The surface that this nanobody covers on its target, a DUF1850 domain-containing protein, is a stretch of strands rich in tryptophan and aliphatic side chains, with scattered charges and a border of loops.

Target sequence: MSGLCAVTAAGLLLLAPDTGFHLAWTHSVEKIEWREDWRIDAGQLILEQASVAGSGAGMDPSPEARREGDRWVWRPERKLERLVLALSGYTTDWKLCSESTGCRPLRQMASGDTITLASCD

Starting nanobody: EVQLLESGGGLVQPGGSLRLSCAASGFTFSDGLMYWVRQAPGKGPEWVSTIIVVLGLTYYADSVKGRFTISRDNSKNTLYLQMNSLRAEDTAVYYCAKLPGLFSPIRREYRGQGTLVTVSS

A model of the two together, with the target as the first chain:
Amino acid sequence: MSGLCAVTAAGLLLLAPDTGFHLAWTHSVEKIEWREDWRIDAGQLILEQASVAGSGAGMDPSPEARREGDRWVWRPERKLERLVLALSGYTTDWKLCSESTGCRPLRQMASGDTITLASCD
Amino acid sequence: EVQLLESGGGLVQPGGSLRLSCAASGFTFSDGLMYWVRQAPGKGPEWVSTIIVVLGLTYYADSVKGRFTISRDNSKNTLYLQMNSLRAEDTAVYYCAKLPGLFSPIRREYRGQGTLVTVSS
């Protein structure tokens, strides 16, 4: 069964056995809560949905964005074979979340300044 | 590759105005989560303002709220910072930045070279 892996120098490291996961990030000052919903299909990572919670000054949403509950949601539908996330800098507090594993900071799963995510296949 | 190029800085009297521009390339601009950060001499970086480009949703630091306006022109792939009622404490190098975006193959923070704003009598 496919799952989410980190690509490391030693090979693939299983991060979650699920075919769905999300990445979440919160800006420490304005409390912007950003979320990406991903799935794994046919060896690819598919970004199904991005969303943000909280309020801001002014709104001029693009037509593809919709209000769903207390979040704004849009569906970029990007497909990637590999997703490289930088873990350095003052804005990179990403968490990786799945049904089986719960939420964990990405920094705890990497030994360097980046983490590369891919399907385990 | 992602490139960010700031312009529009200069010397201005207190109470004056400047508009900073940030020309962006190498990513789908509407997918961007972008911000301005400034660094005064001898100080650490200070977040100024954020925009979620697809939504037109904006956030501001308390120190600039009501005086600065972040905006974008999607047709020109350009981010703006309109700075009004400038004060001596606004003197800094201003950087345009893109958060490690969901829609780039390499998800790292990108920052331009900066543009200097000096507010002085």

Every structure here is predicted and every outcome computed from its interface; none is measured. Residues are numbered sequentially along each chain, not by an antibody scheme.

At the start, the binder's CDR2 loop lies against target Trp34, Trp74 and the loop around Asp60, while CDR3 reaches target Glu36 and the strand from Leu83 to Ala86. Each variant is built on the best design so far, the incumbent, and its changes are carried forward only if it replaces that design.

What happens when Y59G removes an aromatic side chain from CDR2?

Prediction: Expected binding is about the same, and the starting design remains the incumbent. Binder Tyr59 rests against target Glu30, Ile32, Ser55 and Gly56 and hydrogen-bonds to the Ser55 backbone, whereas glycine has no lasting contact. The contacts do not explain why this costs so little.

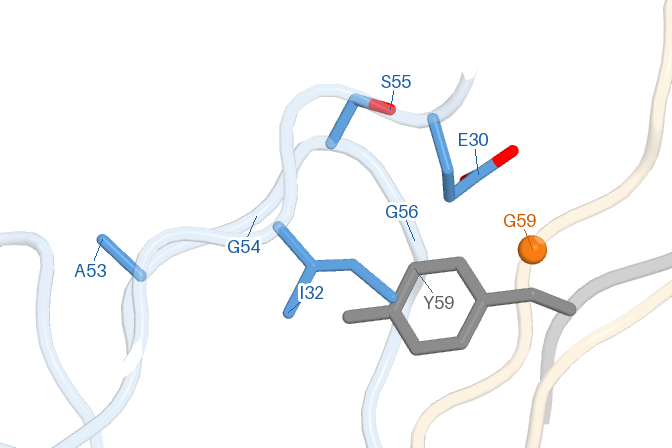
Y59G beside target Glu30, Ile32 and Ser55, with the old side chain gray, the new one orange and target residues blue. These views use one predicted model apiece and draw its polar contacts as dashes; only those that persist from model to model count as bonds in the text.

How does L55I/G101L, with one change in CDR2 and one in CDR3, fare?

Prediction: This variant is expected to be a stronger binder and becomes the incumbent. Binder Ile55 keeps target Trp74 but trades Trp72 and a backbone hydrogen bond with Asp60 for Ser62 and Ala65. Where glycine had no steady partner, binder Leu101 meets target Trp25, Trp34 and Glu36. Covering those tryptophans plausibly helps, though neither change is tested alone.

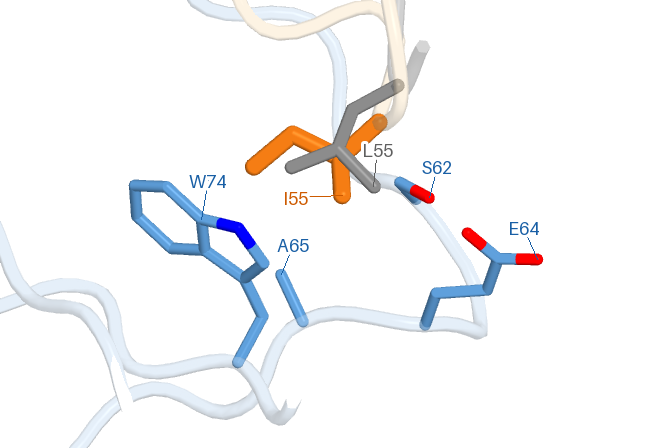
L55I near target Ser62, Ala65 and Trp74, with the old binder laid onto the new pose.

Does it matter if R107K exchanges one positive CDR3 residue for another?

Prediction: By the model, it makes little difference, so the incumbent stays. Like arginine, lysine forms a salt bridge with target Glu36, lies against Leu83 and Leu85, and makes backbone hydrogen bonds with Val84 and Ala86. It also reaches target Trp94. A long chain with a positive tip seems to serve in either form.

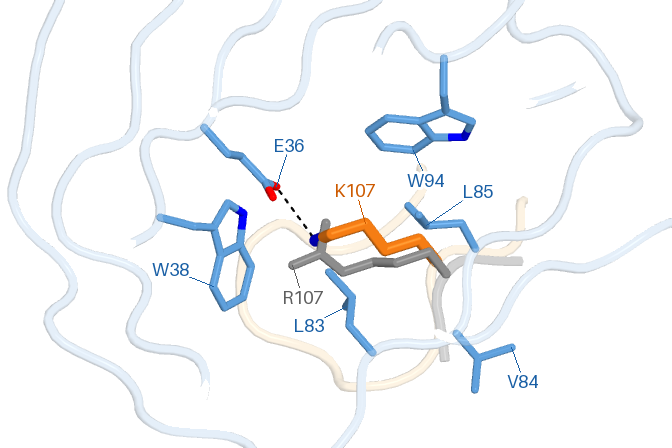
R107K among target Glu36, Leu83, Leu85 and Trp94.

What if R107Y puts an aromatic ring there?

Prediction: The change is expected to hurt. The variant cannot be placed reliably on the target, so its contacts are unknown. Tyrosine lacks the charge to pair with target Glu36 as arginine does, which is a likely reason.

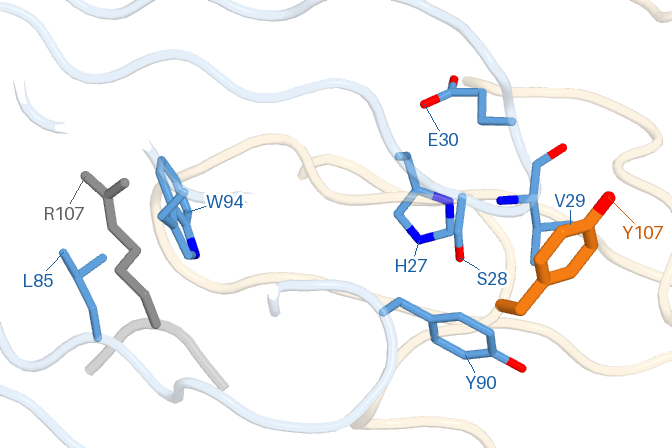
R107Y with target Leu85, Tyr90 and Trp94, the variant laid onto the earlier design's pose.

What comes of enlarging two binder leucines with L57Y/L101W?

Prediction: A weaker binder is expected. In CDR2, Tyr57 keeps leucine's contact with target Trp72 and adds a hydrogen bond to it. Binder Trp101, however, loses target Trp25, Trp34 and Glu36, and the salt bridge from binder Asp31 to target Arg78 disappears. Tryptophan may be too bulky for leucine's place.

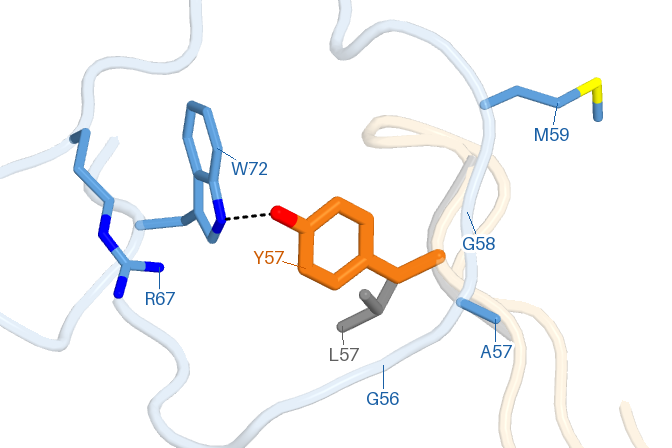
L57Y near target Met59 and Trp72, with the old binder laid onto the new pose.

And T50H/L101F, which brings rings into CDR2 and CDR3?

Prediction: The model finds this variant far less likely to bind. In the incumbent, Thr50 hydrogen-bonds to target Glu30 and Leu101 lies on the target's tryptophans. Either new ring could crowd its site, but the modelled complex is too uncertain to tell.

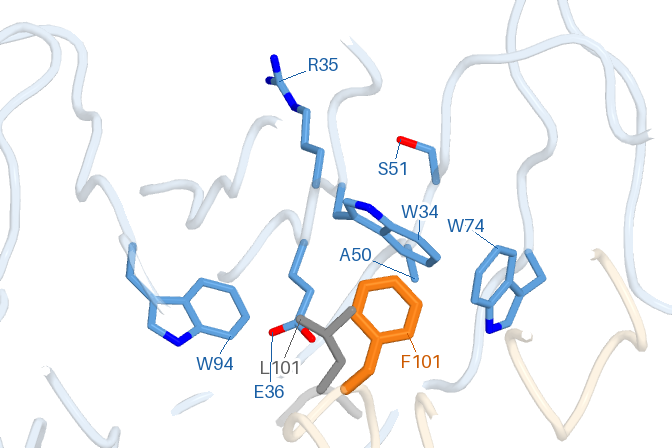
L101F beside target Trp34, Glu36 and Trp74.

How does the interface respond to the small polar residues of I55T/L101D/E109S?

Prediction: Together they are expected to hurt badly, and no dependable arrangement emerges. Threonine offers target Trp74 less nonpolar surface, and aspartate would bring a negative charge near target Glu36. Serine replaces the CDR3 glutamate that touches target Tyr90 and hydrogen-bonds to His27. Any of these could contribute.

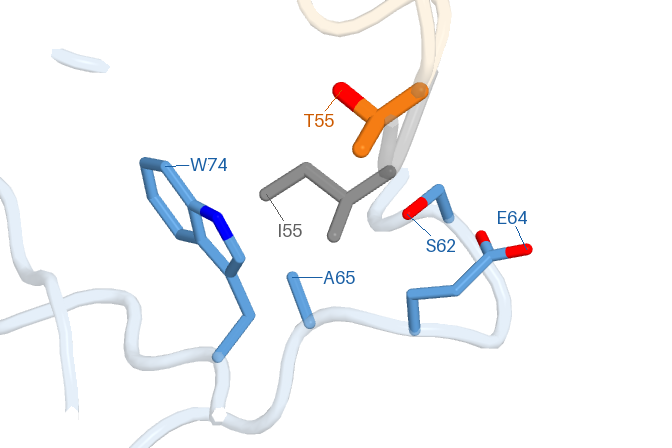
I55T beside target Ser62, Ala65 and Trp74.

What about P105D/R107Y, two changes close together in CDR3?

Prediction: This pair is expected to give a weaker binder, and its position on the target is uncertain. In the incumbent, Pro105 and Arg107 both make backbone hydrogen bonds with target Val84. Since R107Y alone is also unfavorable, losing the salt bridge to target Glu36 could be explanation enough.

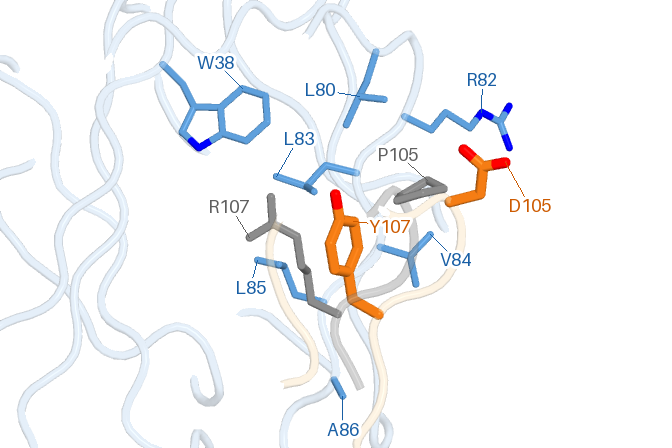
P105D/R107Y along target Leu83, Val84, Leu85 and Ala86.

What does the single CDR2 change I52P do?

Prediction: It makes binding much less likely, by the model. Binder Ile52 sits against target Trp34 and Trp74, while the proline variant has no trustworthy placement. Proline is shorter, restricts the backbone and lacks an amide hydrogen, so it may spoil both the packing and the loop's shape.

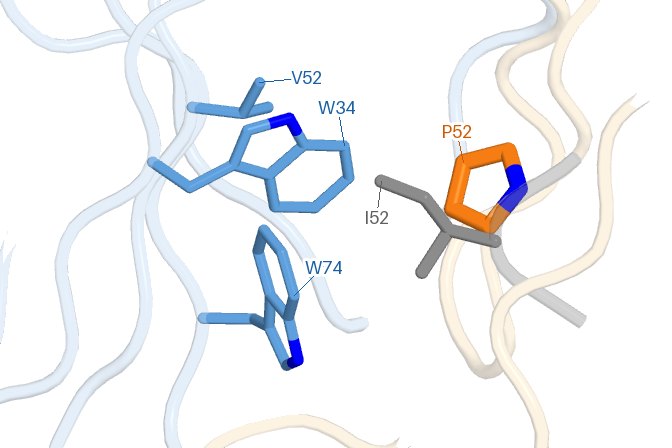
I52P near target Trp34, Val52 and Trp74, the variant laid onto the earlier design's pose.

How does T58I/P105D/R107Y compare with the incumbent?

Prediction: It is less likely to bind, by the model, and yields no reliable complex. Binder Thr58, in CDR2, only grazes target Gly58 and Met59. Isoleucine there does not offset the CDR3 changes, which again remove the positive partner of target Glu36.

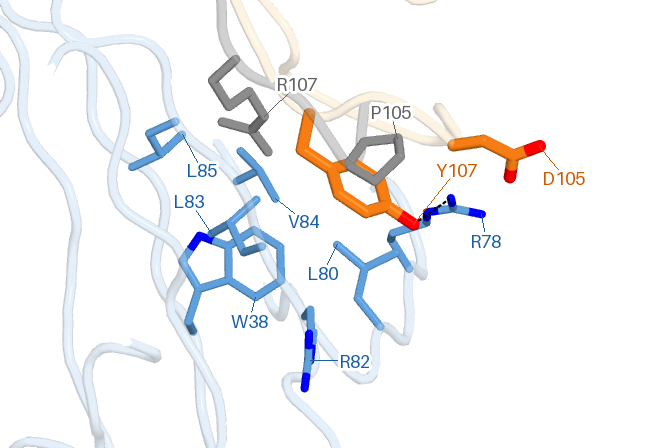
P105D/R107Y near target Leu80, Leu83, Val84 and Leu85.

What follows when Y59F/L102Q takes a hydroxyl from CDR2 and adds an amide to CDR3?

Prediction: Modelled binding is essentially unchanged, and neither change is kept. Binder Phe59 retains target Ile32 and Val52 and adds Gly54 and Gly56. Binder Gln102 gives up leucine's contacts with target Glu36, Leu47, Ala50 and Trp74. The effects may cancel, or both may be small.

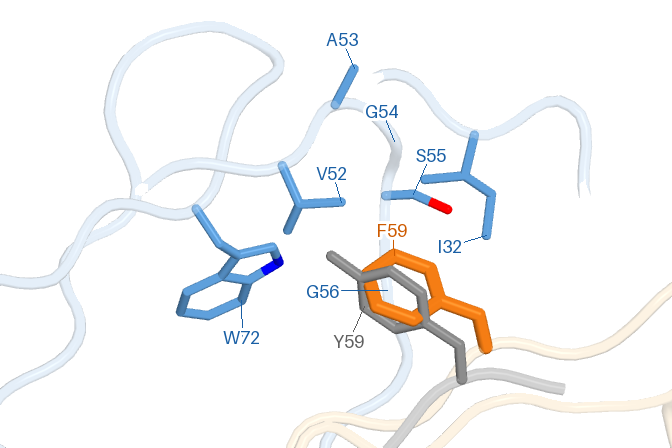
Y59F beside target Ile32, Val52, Gly54 and Gly56.

Suppose L99H/P100T makes two neighboring CDR3 residues more polar. What then?

Prediction: The pair is expected neither to help nor to hurt, so the incumbent stands. Binder His99 lies against target Thr92 and Trp94 in place of Trp34, while Thr100 loses proline's contacts with target Thr91 and Trp94. Histidine may be taking over the patch that proline covered.

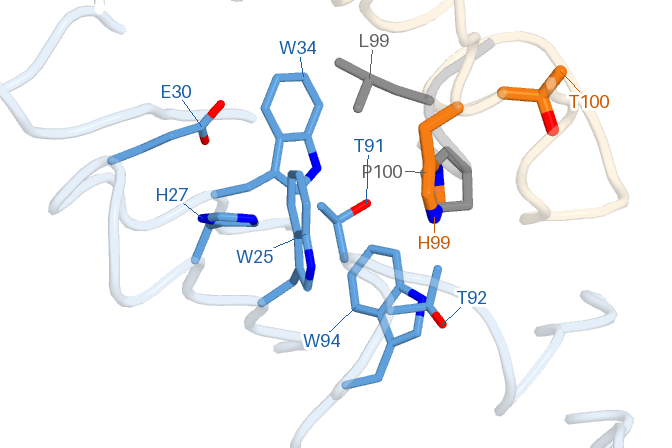
L99H/P100T among target Trp34, Thr91, Thr92 and Trp94.

What is the effect of E109Y, which swaps a CDR3 charge for a ring?

Prediction: The change is expected to help, and this variant is the new incumbent. Glutamate hydrogen-bonds to target His27 and touches Tyr90. Tyrosine leaves His27 and lies along target Gly89, Tyr90 and Thr92, hydrogen-bonding to Thr92 and the Tyr90 backbone. Binder Val37, in the framework, also gains target Tyr90. A broad ring appears to suit this loop, enough to outweigh losing the salt bridge from binder Asp31 to target Arg78.

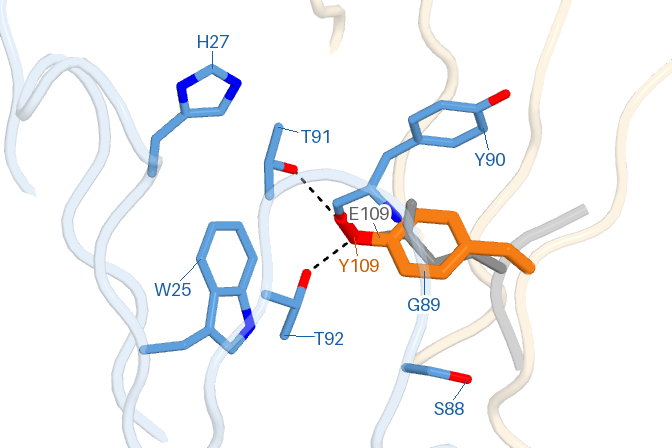
E109Y near target His27, Gly89, Tyr90 and Thr92.

Where does L57A/L101P/R107H lead?

Prediction: A much weaker binder is expected, with no settled position on the target. Binder Leu57 has only faint contacts to lose, but Leu101 now rests on target Trp34 and Trp94, and proline could distort its loop. Histidine, short and mostly neutral, is probably a poor partner for target Glu36. The three effects cannot be separated.

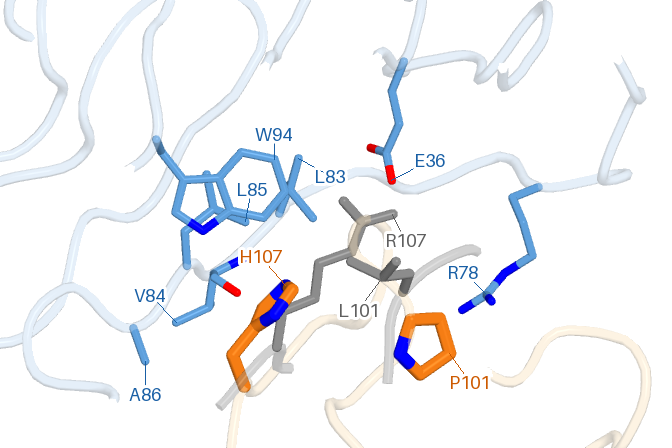
L101P/R107H with target Glu36, Leu83, Leu85 and Trp94.

How does S30D/L102V/P105D fare, with two added acids and a shortened side chain?

Prediction: It is far more likely to bind, by the model, and all three changes pass into the incumbent. In CDR1, Asp30 hydrogen-bonds to target Ser62 where serine had no regular contact, though it sits near the like charge of target Glu64. Binder Val102 keeps target Trp34, exchanges Trp74 for Leu47 and Pro76, and hydrogen-bonds through its backbone to Arg78. Binder Asp105 preserves proline's contacts with target Leu80 and Val84, and binder Ile55 gains a backbone hydrogen bond with target Asp60. The loops may be seated better, but no single change can take the credit.

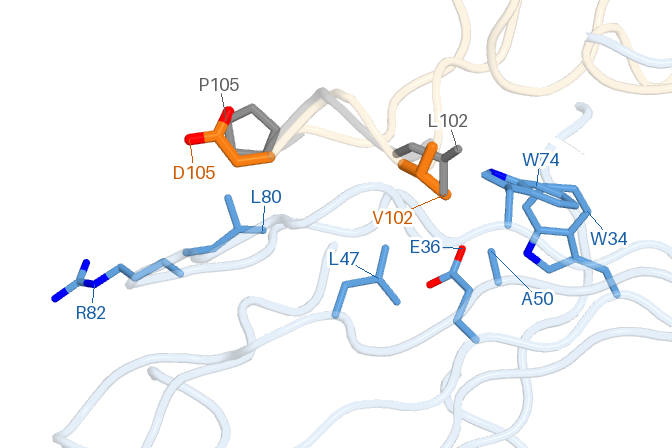
L102V/P105D near target Trp34, Leu47, Trp74 and Leu80.

What if I55L/R107F restores a CDR2 leucine and places phenylalanine in CDR3?

Prediction: The combination is expected to hurt greatly, and the binder shifts on the target. Binder Leu55 keeps target Asp60 and Trp72 but loses Val52, Met59 and Pro61. Binder Phe107 merely brushes target Val84, without arginine's salt bridge or backbone hydrogen bonds. Losing that anchor plausibly drives the shift, although I55L may contribute.

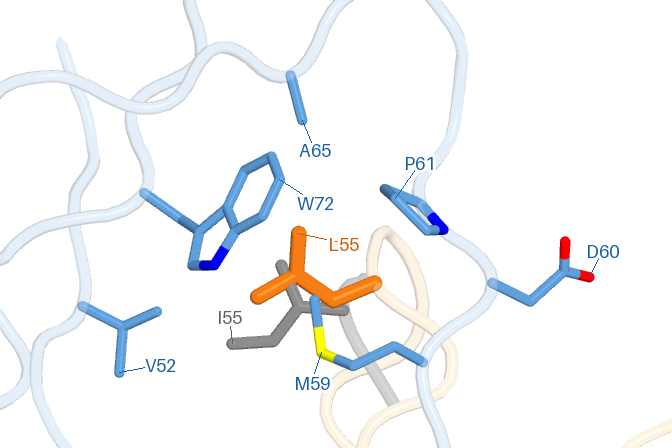
I55L among target Val52, Met59, Asp60, Pro61 and Trp72.

And what of D105P/R107Y on the present incumbent?

Prediction: Binding becomes far less likely, by the model, and the complex is poorly defined. Proline earlier made the same contacts with target Leu80 and Val84 as aspartate does, so suspicion falls on the missing arginine. A cost from removing Asp105 cannot be excluded.

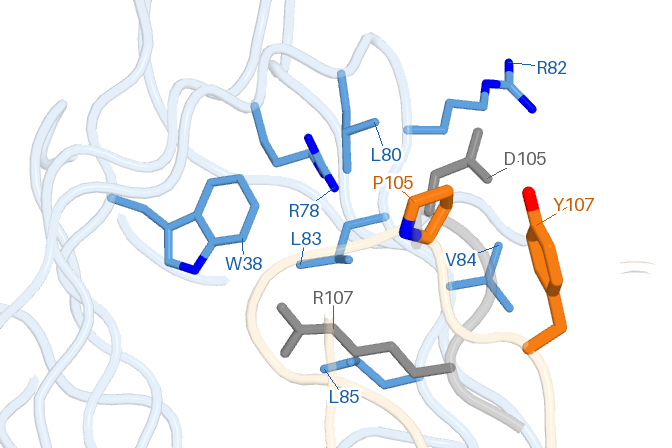
D105P/R107Y beside target Leu80, Leu83, Val84 and Leu85.

What results from G56S/L57Y/R107V?

Prediction: This variant is expected to be a far weaker binder and cannot be positioned with confidence. Binder Gly56 skims the target loop from Ala57 to Asp60, and binder Leu57 now nestles against target Ile32, Gly54 to Gly56, and Met59, so larger residues might crowd there. Valine also cannot form the salt bridge to target Glu36. Each change's share is unknown.

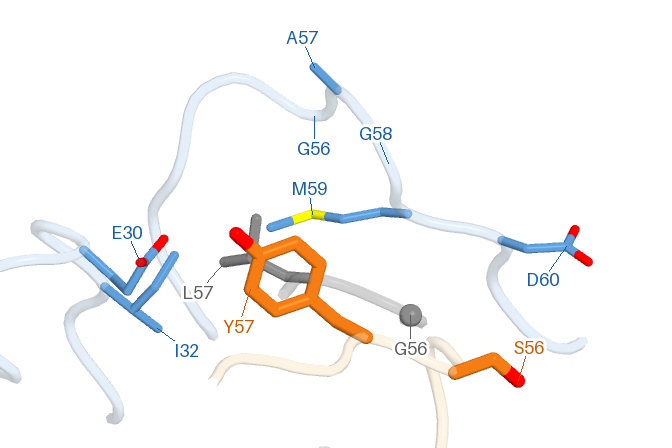
G56S/L57Y near target Ile32, Gly56, Met59 and Asp60.

The best design overall carries S30D/L55I/G101L/L102V/P105D/E109Y. It is expected to be a far stronger binder than the start, and its interface is predicted with confidence.

Final nanobody: EVQLLESGGGLVQPGGSLRLSCAASGFTFDDGLMYWVRQAPGKGPEWVSTIIVVIGLTYYADSVKGRFTISRDNSKNTLYLQMNSLRAEDTAVYYCAKLPLVFSDIRRYYRGQGTLVTVSS

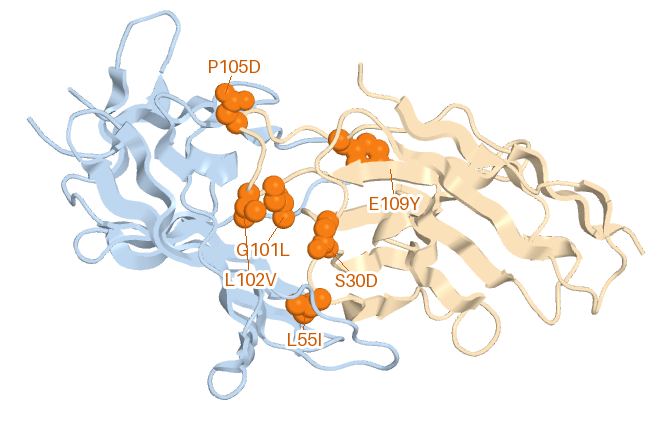
The whole final complex, with the target pale blue, the binder pale orange and side chains that differ from the start as orange spheres.

Against this target, the predictions most consistently favor a long, positive side chain at binder position 107. Arginine or lysine there pairs with target Glu36 while the backbone hydrogen-bonds to target Val84 and Ala86. Around that anchor, the favored design uses aliphatic residues: binder Ile52, Leu101 and Val102 on target Trp34, and binder Ile55 and Leu57 along the loop around target Met59. Tyrosine at binder position 109, against target Tyr90, is favored in its own right. Aspartates at binder positions 30 and 105 are supported only as a set with Val102, while positions 59, 99 and 100 appear tolerant.

The predictions argue against proline at binder position 52 and against removing the positive charge at 107. Variants with an aromatic residue, aspartate or proline at 101 also fare poorly, though always alongside other changes, which leaves leucine the best-supported choice there.